# A nanobody against alkaline shock protein 23

The target is alkaline shock protein 23 from Bacillales: MVEAIKNNEVEVHKNSLTFDDQVIKKITGIAANDVDGILALEGGFISGLTDKFKSKGDITKGINVEVGEKQVAIDLVATVEYGKSIPAIFEAVVAKIEGAIAQMTGLQVVEVNLNVSDVKTKREFESEIASKAEPVESGRVS

The starting design is a 113-residue nanobody (VHH): QVQLQESGGGLVQAGGSLRLSCAASGNIFSLGLMGWYRQAPGKEREFVAAIKRSGNTFYADSVKGRFTISRDNAKNTVYLQMNSLKPEDTAVYYCASLNAGYWGQGTQVTVSS

Co-folded model of the target and the binder:
């Protein structure tokens, strides 16, 4: 009798939904990259966020998360566009991320930290994009 | 993995117009910053235009006012409208996913006098 009651109590919690960090990072990355004034979610690797490898072309680059059962904390590193209000960009980033995470996962975002690692003019960003072309290098005579 | 397929290239008279398309397939997270580059014979590949998923656009000085980049996120397609074409616009035009480093095979644009 007593053991049956304890077993019933345990079965109340048999279903669970959990999210890998990468799922939360991807949702965050899409949301943040859609904010006007965010040029890129990169700018360097912060050692306190356990940076072992650089990922080429990873939209989650510059994003770190702590994912709990009900709550999420998010750290971002971004390059922003010169001439835009950085506090306004930050408010829009927080709103977009909180909205997307709540809608898709039901988790509560309790903290969003944005580190602005660089500020670039549109022209500077255009030059950086231009340098990403893989030119056919004649190279020096080897 | 992302695949990029350019279309719309061809031969056009100077002063004419041409519209390039780039159909993208694969991981949509790799399509955040899309663009066009071009390479003329004997020259280095050069930037033409780019567009973020947000709609923010970027252009090389040589094409500002003549070329317009746009995108349809529902179709994963990027467009380059090229107006007032000049012989110096003759090149192979490449679609690219700049944030992921993927390139298309290119489409030839030839502008005759």
């Amino acid at each position: 009798m007593v053991e049956a009651i304890k077993n019933n109590e345990v079965e109340v919690h048999k279903n669970s939904l959990t999210f890998d960090d990468q799922v939360i990072k991807k949702i965050t990355g899409i949301a943040a990259n859609d904010v006007d004034g965010i040029l890129a979610l990169e700018g360097g690797f912060i050692s306190g966020l356990t940076d072992k490898f650089k990922s080429k072309g990873d939209i989650t680059k510059g994003i770190n998360v702590e994912v709990g059962e009900k709550q999420v904390a998010i750290d971002l590193v971004a390059t922003v566009e010169y001439g835009k209000s950085i506090p306004a960009i930050f408010e829009a980033v927080v709103a977009k991320i909180e909205g997307a995470i709540a809608q898709m996962t039901g988790l509560q975002v309790v903290e969003v930290n944005l580190n602005v690692s660089d500020v670039k003019t549109k022209r500077e960003f255009e030059s950086e994009i231009a340098s990403k072309a893989e030119p056919v290098e004649s190279g020096r005579v080897s | 993995q992302v695949q990029l397929q350019e279309s719309g290239g061809g031969l056009v008279q100077a002063g004419g117009s041409l519209r390039l398309s780039c159909a993208a397939s694969g991981n949509i997270f790799s399509l955040g910053l899309m663009g066009w580059y071009r390479q003329a014979p004997g020259k280095e590949r050069e930037f033409v235009a780019a567009i973020k998923r947000s709609g923010n656009t970027f252009y090389a000085d040589s094409v500002k006012g003549r070329f317009t980049i746009s995108r349809d996120n529902a179709k994963n397609t990027v467009y380059l409208q090229m107006n007032s074409l000049k012989p110096e616009d003759t090149a192979v035009y490449y679609c690219a996913s700049l944030n992921a480093g993927y390139w298309g095979q290119g489409t030839q644009v030839t502008v005759s006098s």

Both the structures and the binding effects described here are computed predictions, not laboratory measurements. Numbering runs sequentially along each chain and follows no antibody scheme.

The starting nanobody spans two target helices. On one, F29 of CDR1 meets target K26 and I30, and R53 of CDR2 forms a salt bridge with target D34. Along the other, binder L33, F47, F58 and L98 share a surface around target F125 and I129, while binder D61 and K64 pair with target R123 and E126. Between the helices, binder K52 hydrogen-bonds to the backbone of target I38 and L39.

Each variant is built on the incumbent, the best design so far, and compared with it.

## CDR1 and the target helices

The CDR1 substitution F29Y outperforms the starting design in silico and becomes the incumbent. Where phenylalanine touches target K26, I30 and I59, tyrosine lies against G29 and I30 in a shifted pose. Glycine leaves room for a flat ring to approach the helix, which may help, but no hydrogen bond accounts for the benefit of the hydroxyl.

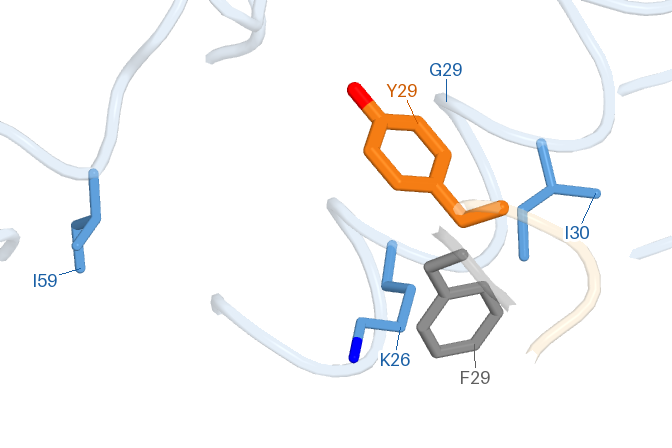
F29Y near target K26, G29, I30 and I59, with the old side chain gray, the new one orange and target residues blue. These views use one predicted model apiece and draw its polar contacts as dashes; the discussion ignores those that don't recur across predictions.

L33K, also in CDR1, underperforms by a wide margin. The leucine has no consistent target partner in this incumbent, yet with lysine the complex cannot be modelled reliably. Lost contacts do not explain this; a charge may be poorly tolerated so near the target's hydrophobic surface.

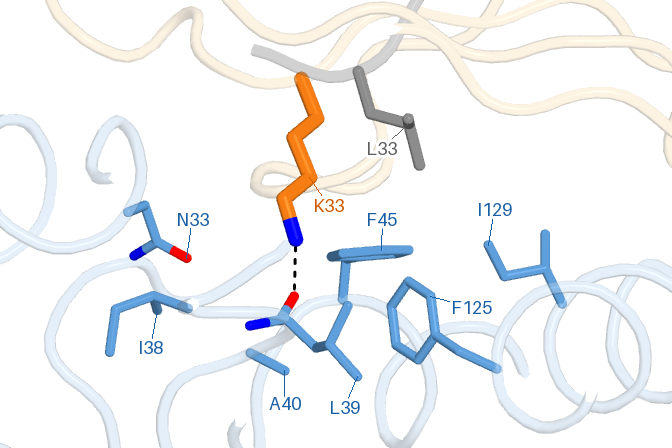
L33K with target L39, F45, F125 and I129.

## CDR2, the CDR3 base and their neighbours

A variant combining N56W in CDR2 with L98H in CDR3 underperforms the incumbent. Binder N56 hydrogen-bonds to target E81 and K122, whereas tryptophan rests against G37, L39 and E81 as the binder shifts. Histidine meets target I129 more fully than leucine does. The added packing may not repay the lost hydrogen bonds, though either substitution could be responsible.

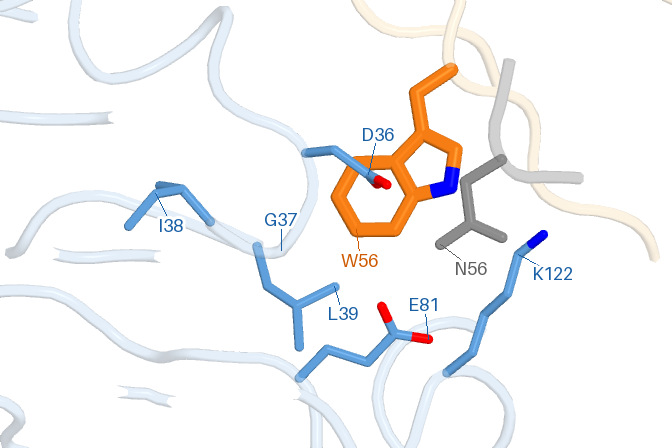
N56W among target G37, L39, E81 and K122.

Together, the CDR2 substitutions S54D and N56M underperform in silico. Aspartate keeps serine's contact with target D34 but brings a negative charge near D36, and methionine only brushes the former hydrogen-bond partners of N56. The binder moves, losing the bond from its K52 to target L39, the R53 salt bridge and F58's contact with L39. Repulsion and lost polar bonds are both plausible causes.

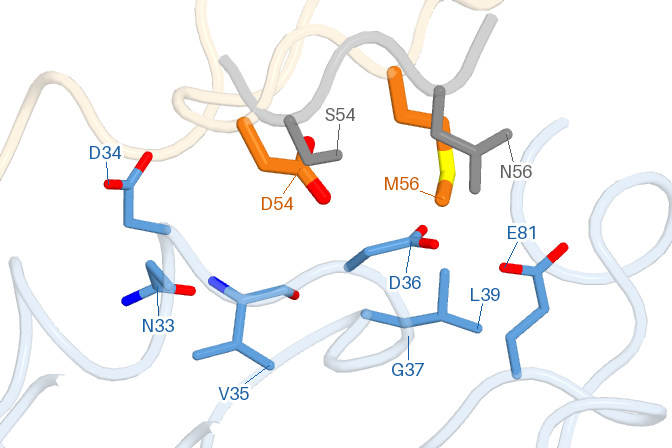
S54D and N56M beside target D34, D36, L39 and E81.

With Y59D in CDR2 and L98N in CDR3, the design underperforms severely. The incumbent's Y59 backbone bonds to target E126 and its L98 grazes I129, but the variant has no dependable placement. An acid near a glutamate, or an amide near a hydrophobic patch, could each be costly.

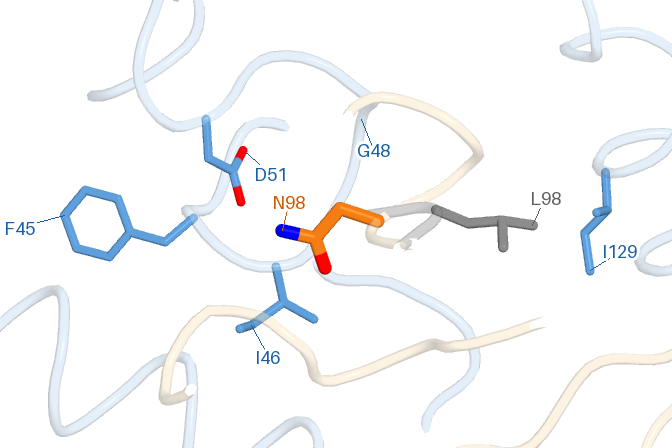
L98N with target F45, I46 and I129.

The CDR2 pair S54L and T57D also underperforms heavily. Binder S54 normally sits against target D34, and the T57 backbone bonds to K122; with both replaced, the modelled arrangement is uncertain. Leucine may suit the acidic pocket poorly, but its effect cannot be separated from the aspartate's.

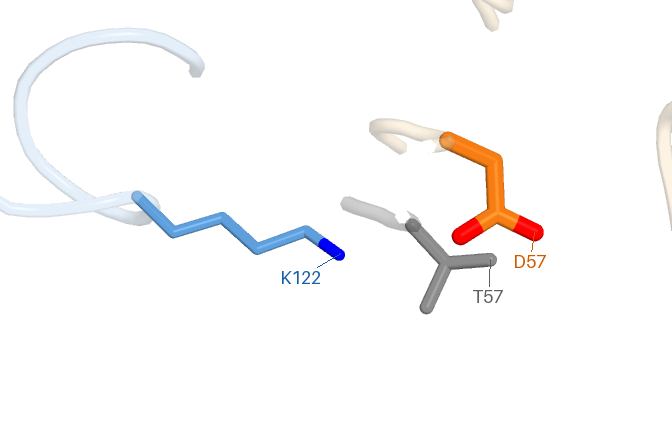
T57D beside target K122.

## Side chains facing target I30, I129 and E126

I28L in CDR1 performs on a par with the incumbent and is not kept. Both isomers touch target I30, although the pose changes, so the exact branching here appears unimportant.

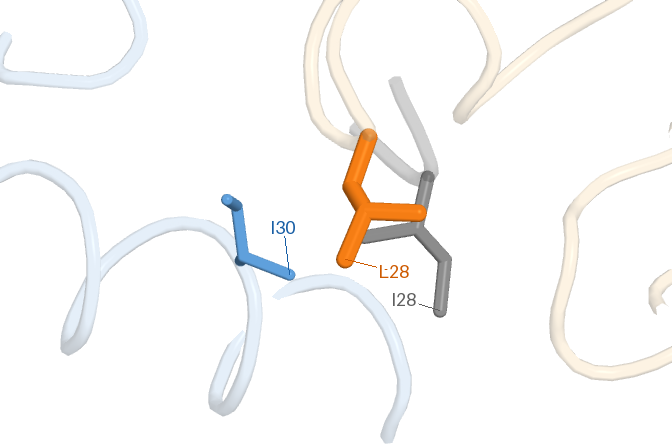
I28L beside target I30.

Combining Y29D in CDR1 with F58P in CDR2 gives a variant that greatly underperforms. It removes the ring against target G29 and I30 along with the one spanning L39, K122, F125, E126 and I129, and no credible complex emerges. Proline may also distort the binder's strand. How the cost divides is unknown.

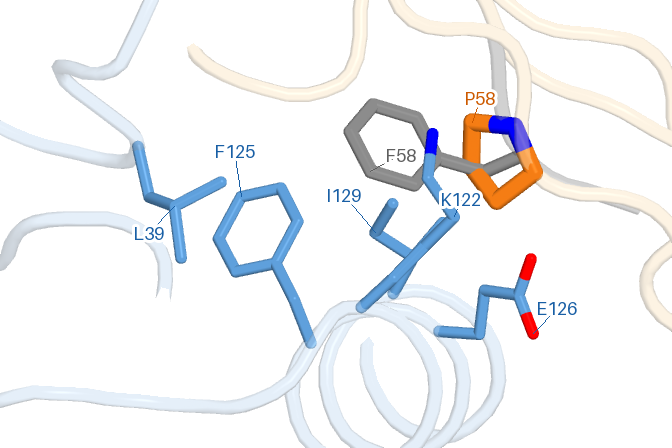
F58P, with the variant laid onto the earlier design's pose, among target L39, K122, F125, E126 and I129.

L98F in CDR3 roughly matches the incumbent in silico, so leucine stays. Phenylalanine turns a glancing contact with target I129 into a fuller one, but the binder shifts and its I28 leaves target I30. The two effects may cancel.

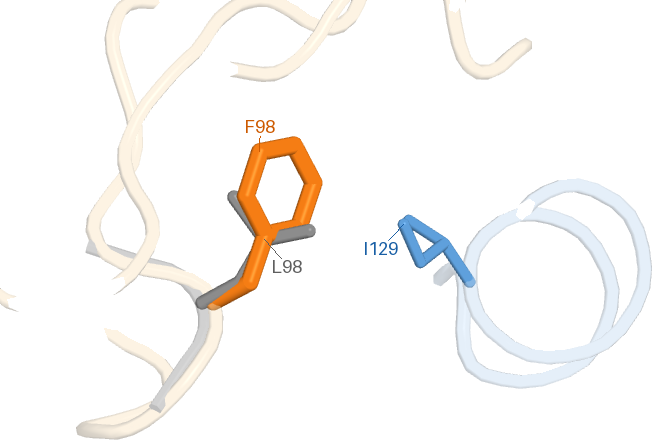
L98F beside target I129, with the old binder laid onto the new pose.

On its own, Y59N in CDR2 underperforms. The backbone bond to target E126 survives, but in the altered pose binder I28 loses target I30, and binder K52 exchanges its backbone partner L39 for N33. The tyrosine ring may therefore matter indirectly, by supporting the binder's shape.

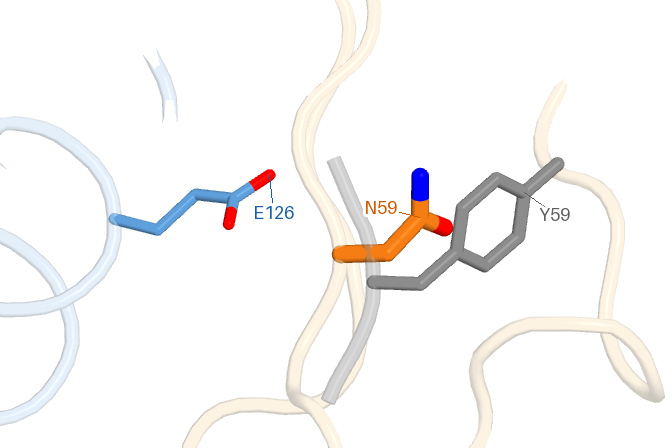
Y59N beside target E126.

Y29N in CDR1 with Y59R in CDR2 likewise underperforms the incumbent. Asparagine loses target G29 and only skims I30, and binder I28 also leaves I30 as the pose changes. Arginine retains the backbone bond to target E126 without forming a salt bridge. The result is consistent with either tyrosine being useful.

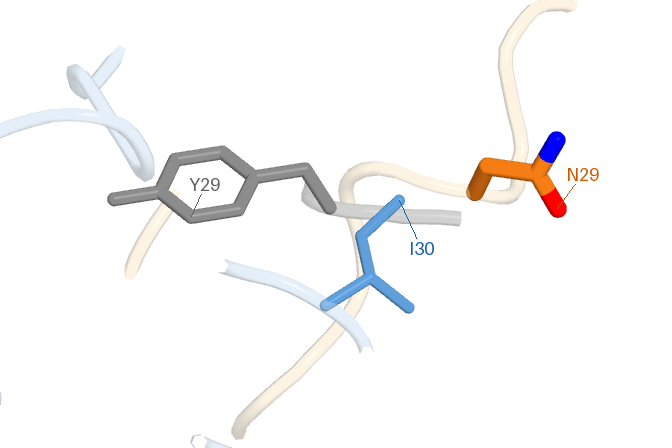
Y29N beside target I30, with the old binder laid onto the new pose.

## Around target N33, D34 and the adjoining loop

The variant carrying L33S in CDR1 and S54P in CDR2 underperforms drastically. Binder L33 has no regular partner to lose and S54 touches target D34, yet the variant's position cannot be predicted with confidence. Removing hydrophobic bulk or constraining the CDR2 turn could be the cause.

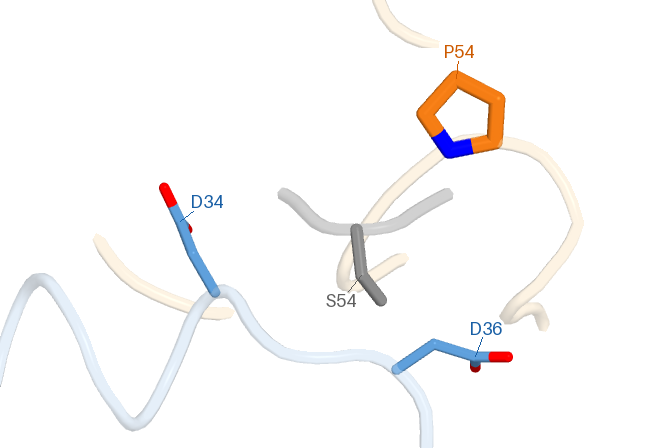
S54P near target D34 and D36, with the variant laid onto the earlier design's pose.

S54N in CDR2 with L98I in CDR3 outperforms the incumbent in silico, and both are carried forward. Asparagine keeps serine's contact with target D34 and adds a hydrogen bond to its backbone, while isoleucine settles more closely against target I129. Binder K52 gains a bond to the target N33 backbone, and binder N56 loses its bond to E81. A neutral donor plausibly suits this acidic site better than aspartate, leucine or proline, but neither substitution is tested alone.

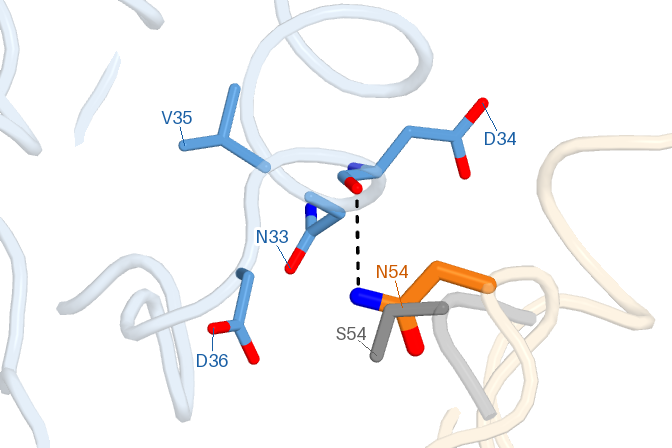
S54N beside target N33, D34, V35 and D36.

I28T in CDR1 together with N99F in CDR3 outperforms that design and replaces it. Threonine preserves the contact with target I30. Where asparagine has no lasting partner, phenylalanine nestles against target N33, A40, G44 and F45. Binder L33 and I98 now also reach target F45, and binder Y37 reaches L49. This new hydrophobic cluster is the likeliest explanation, although the gain belongs to the pair.

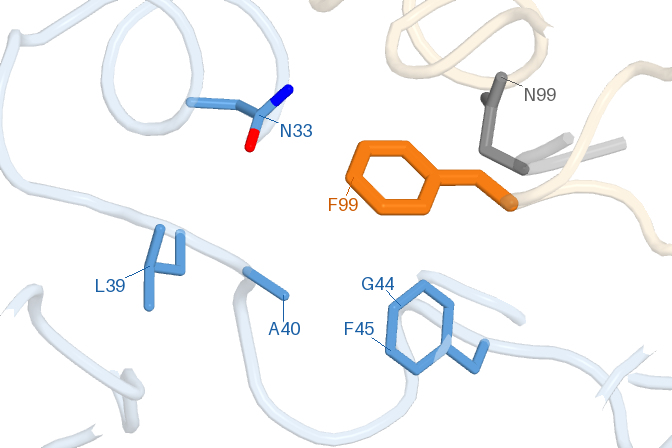
N99F among target N33, A40, G44 and F45.

## The interface margins and the CDR1 surface

R53K in CDR2 paired with A100R in CDR3 underperforms by a large margin. Lysine only grazes target I30 and D34, giving up the salt bridge. Alanine's faint contact with target I46 is replaced by arginine's hydrogen bonds to the G57 backbone, which binder F99 also engages. The pose shifts, with binder T28 leaving target I30 and Y29 leaving G29 and I59. The new bonds apparently cannot offset these losses.

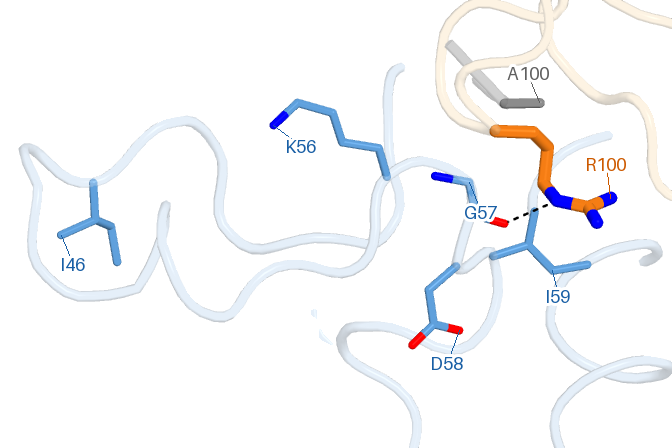
A100R near target I46, K56, G57 and D58.

Introducing T57E in CDR2 and A100K in CDR3 also yields a variant that underperforms sharply. Glutamate keeps the backbone bond to target K122 but adds no salt bridge, and lysine trades a slight touch on target I46 for one on G57. Binder R45 gains target P135 and N56 bonds to D36, but binder T28 and Y29 lose their hold around target I30. Both variants with a long cation at position 100 weaken CDR1 contacts, which suggests a shared cause without isolating it.

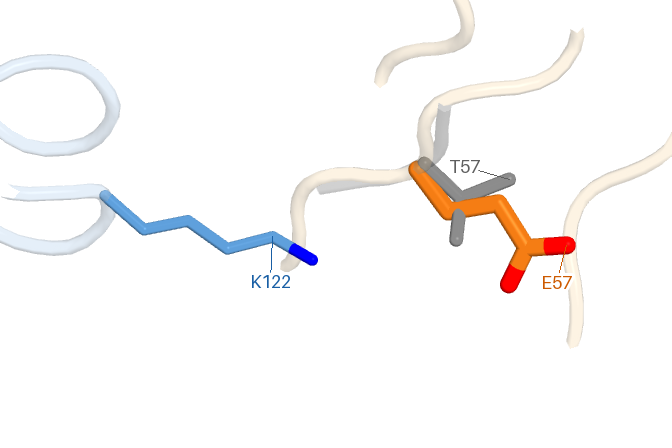
T57E beside target K122.

Y29V in CDR1 with F58Y in CDR2 underperforms the incumbent. Binder Y29 by now covers target G29, I30, L41, I59 and T60, whereas valine reaches only K26. Tyrosine at 58 retains target K122, F125 and E126 but loses L39 and I129. Binder T28, L33 and Y37 also shed contacts, while R45, N56 and F99 gain others. Reduced hydrophobic coverage at either site could explain the decline.

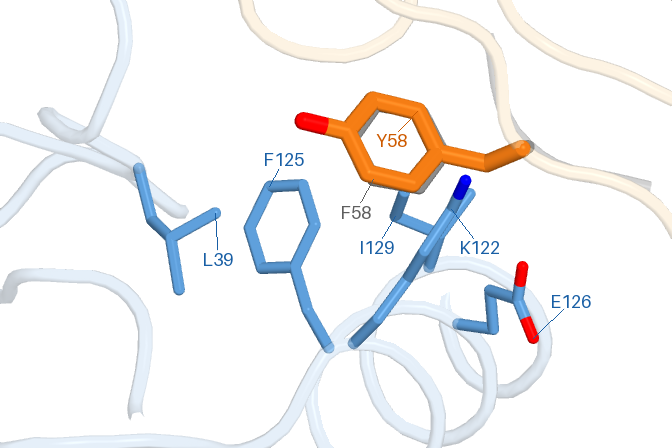
F58Y among target L39, K122, F125, E126 and I129.

The CDR1 substitutions T28S and G32R leave performance essentially unchanged in silico and are not adopted. Serine still touches target I30. Arginine presses against target N33, which glycine only approaches, and bonds to the G44 backbone. Binder R53 and N56 gain contacts too, but binder K52, F99 and G101 lose theirs with target L39, N33 and T50, respectively. Gains and losses seem to balance.

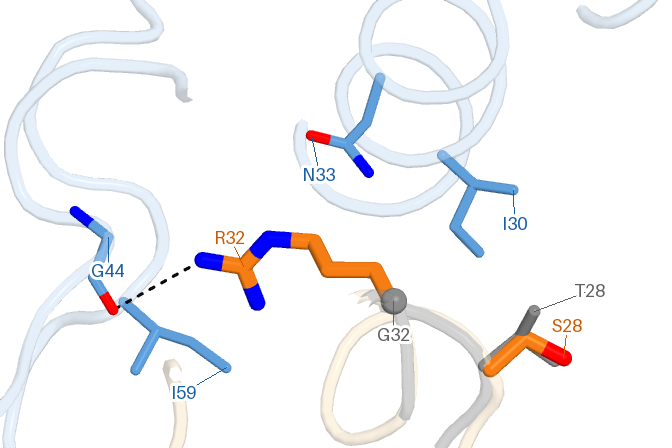
T28S and G32R near target I30, N33, G44 and I59.

## The overall interface

The best design carries I28T, F29Y, S54N, L98I and N99F, and it far outperforms the start in silico, with a confidently predicted interface.

Its sequence is: QVQLQESGGGLVQAGGSLRLSCAASGNTYSLGLMGWYRQAPGKEREFVAAIKRNGNTFYADSVKGRFTISRDNAKNTVYLQMNSLKPEDTAVYYCASIFAGYWGQGTQVTVSS

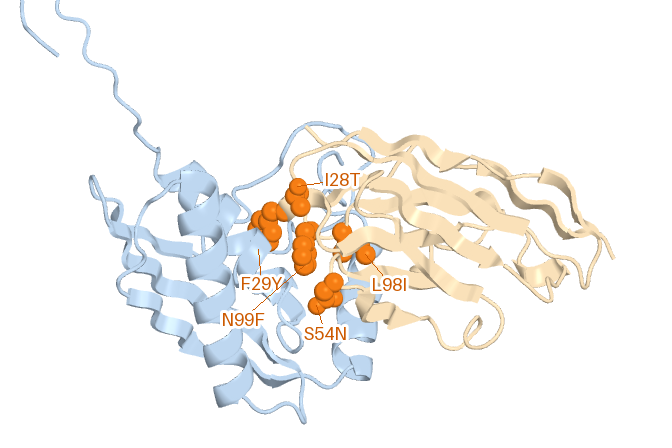
The whole final complex, with the target pale blue, the binder pale orange and side chains that differ from the start as orange spheres.

The predictions favor aromatic and aliphatic side chains across the target's hydrophobic surfaces. At binder position 29, tyrosine covers target G29 and I30, and it is the only beneficial substitution tested alone. Binder F58 spans target L39, F125 and I129, while L33, I98 and F99 gather around target F45. Further along, binder Y102 and W103 lie against the target loop from L49 to S55, though neither is varied.

On the polar side, the models favor R53 for its salt bridge to target D34 and a neutral amide at 54 for that residue's backbone, with binder K52 bonding to the nearby main chain. Tyrosine is preferred at 59, even though its contact with target E126 is through the backbone. Position 28 appears tolerant.

The clearest things to avoid are lysine at binder position 33 and asparagine at 59. Paired variants also caution against acids at 54, 57 and 59, proline in CDR2, small or polar residues at 29, and long cations at 100. Added contacts offer little predicted benefit when they come at the expense of CDR1's hold on target I30 or CDR2's bonds around target D34 and L39.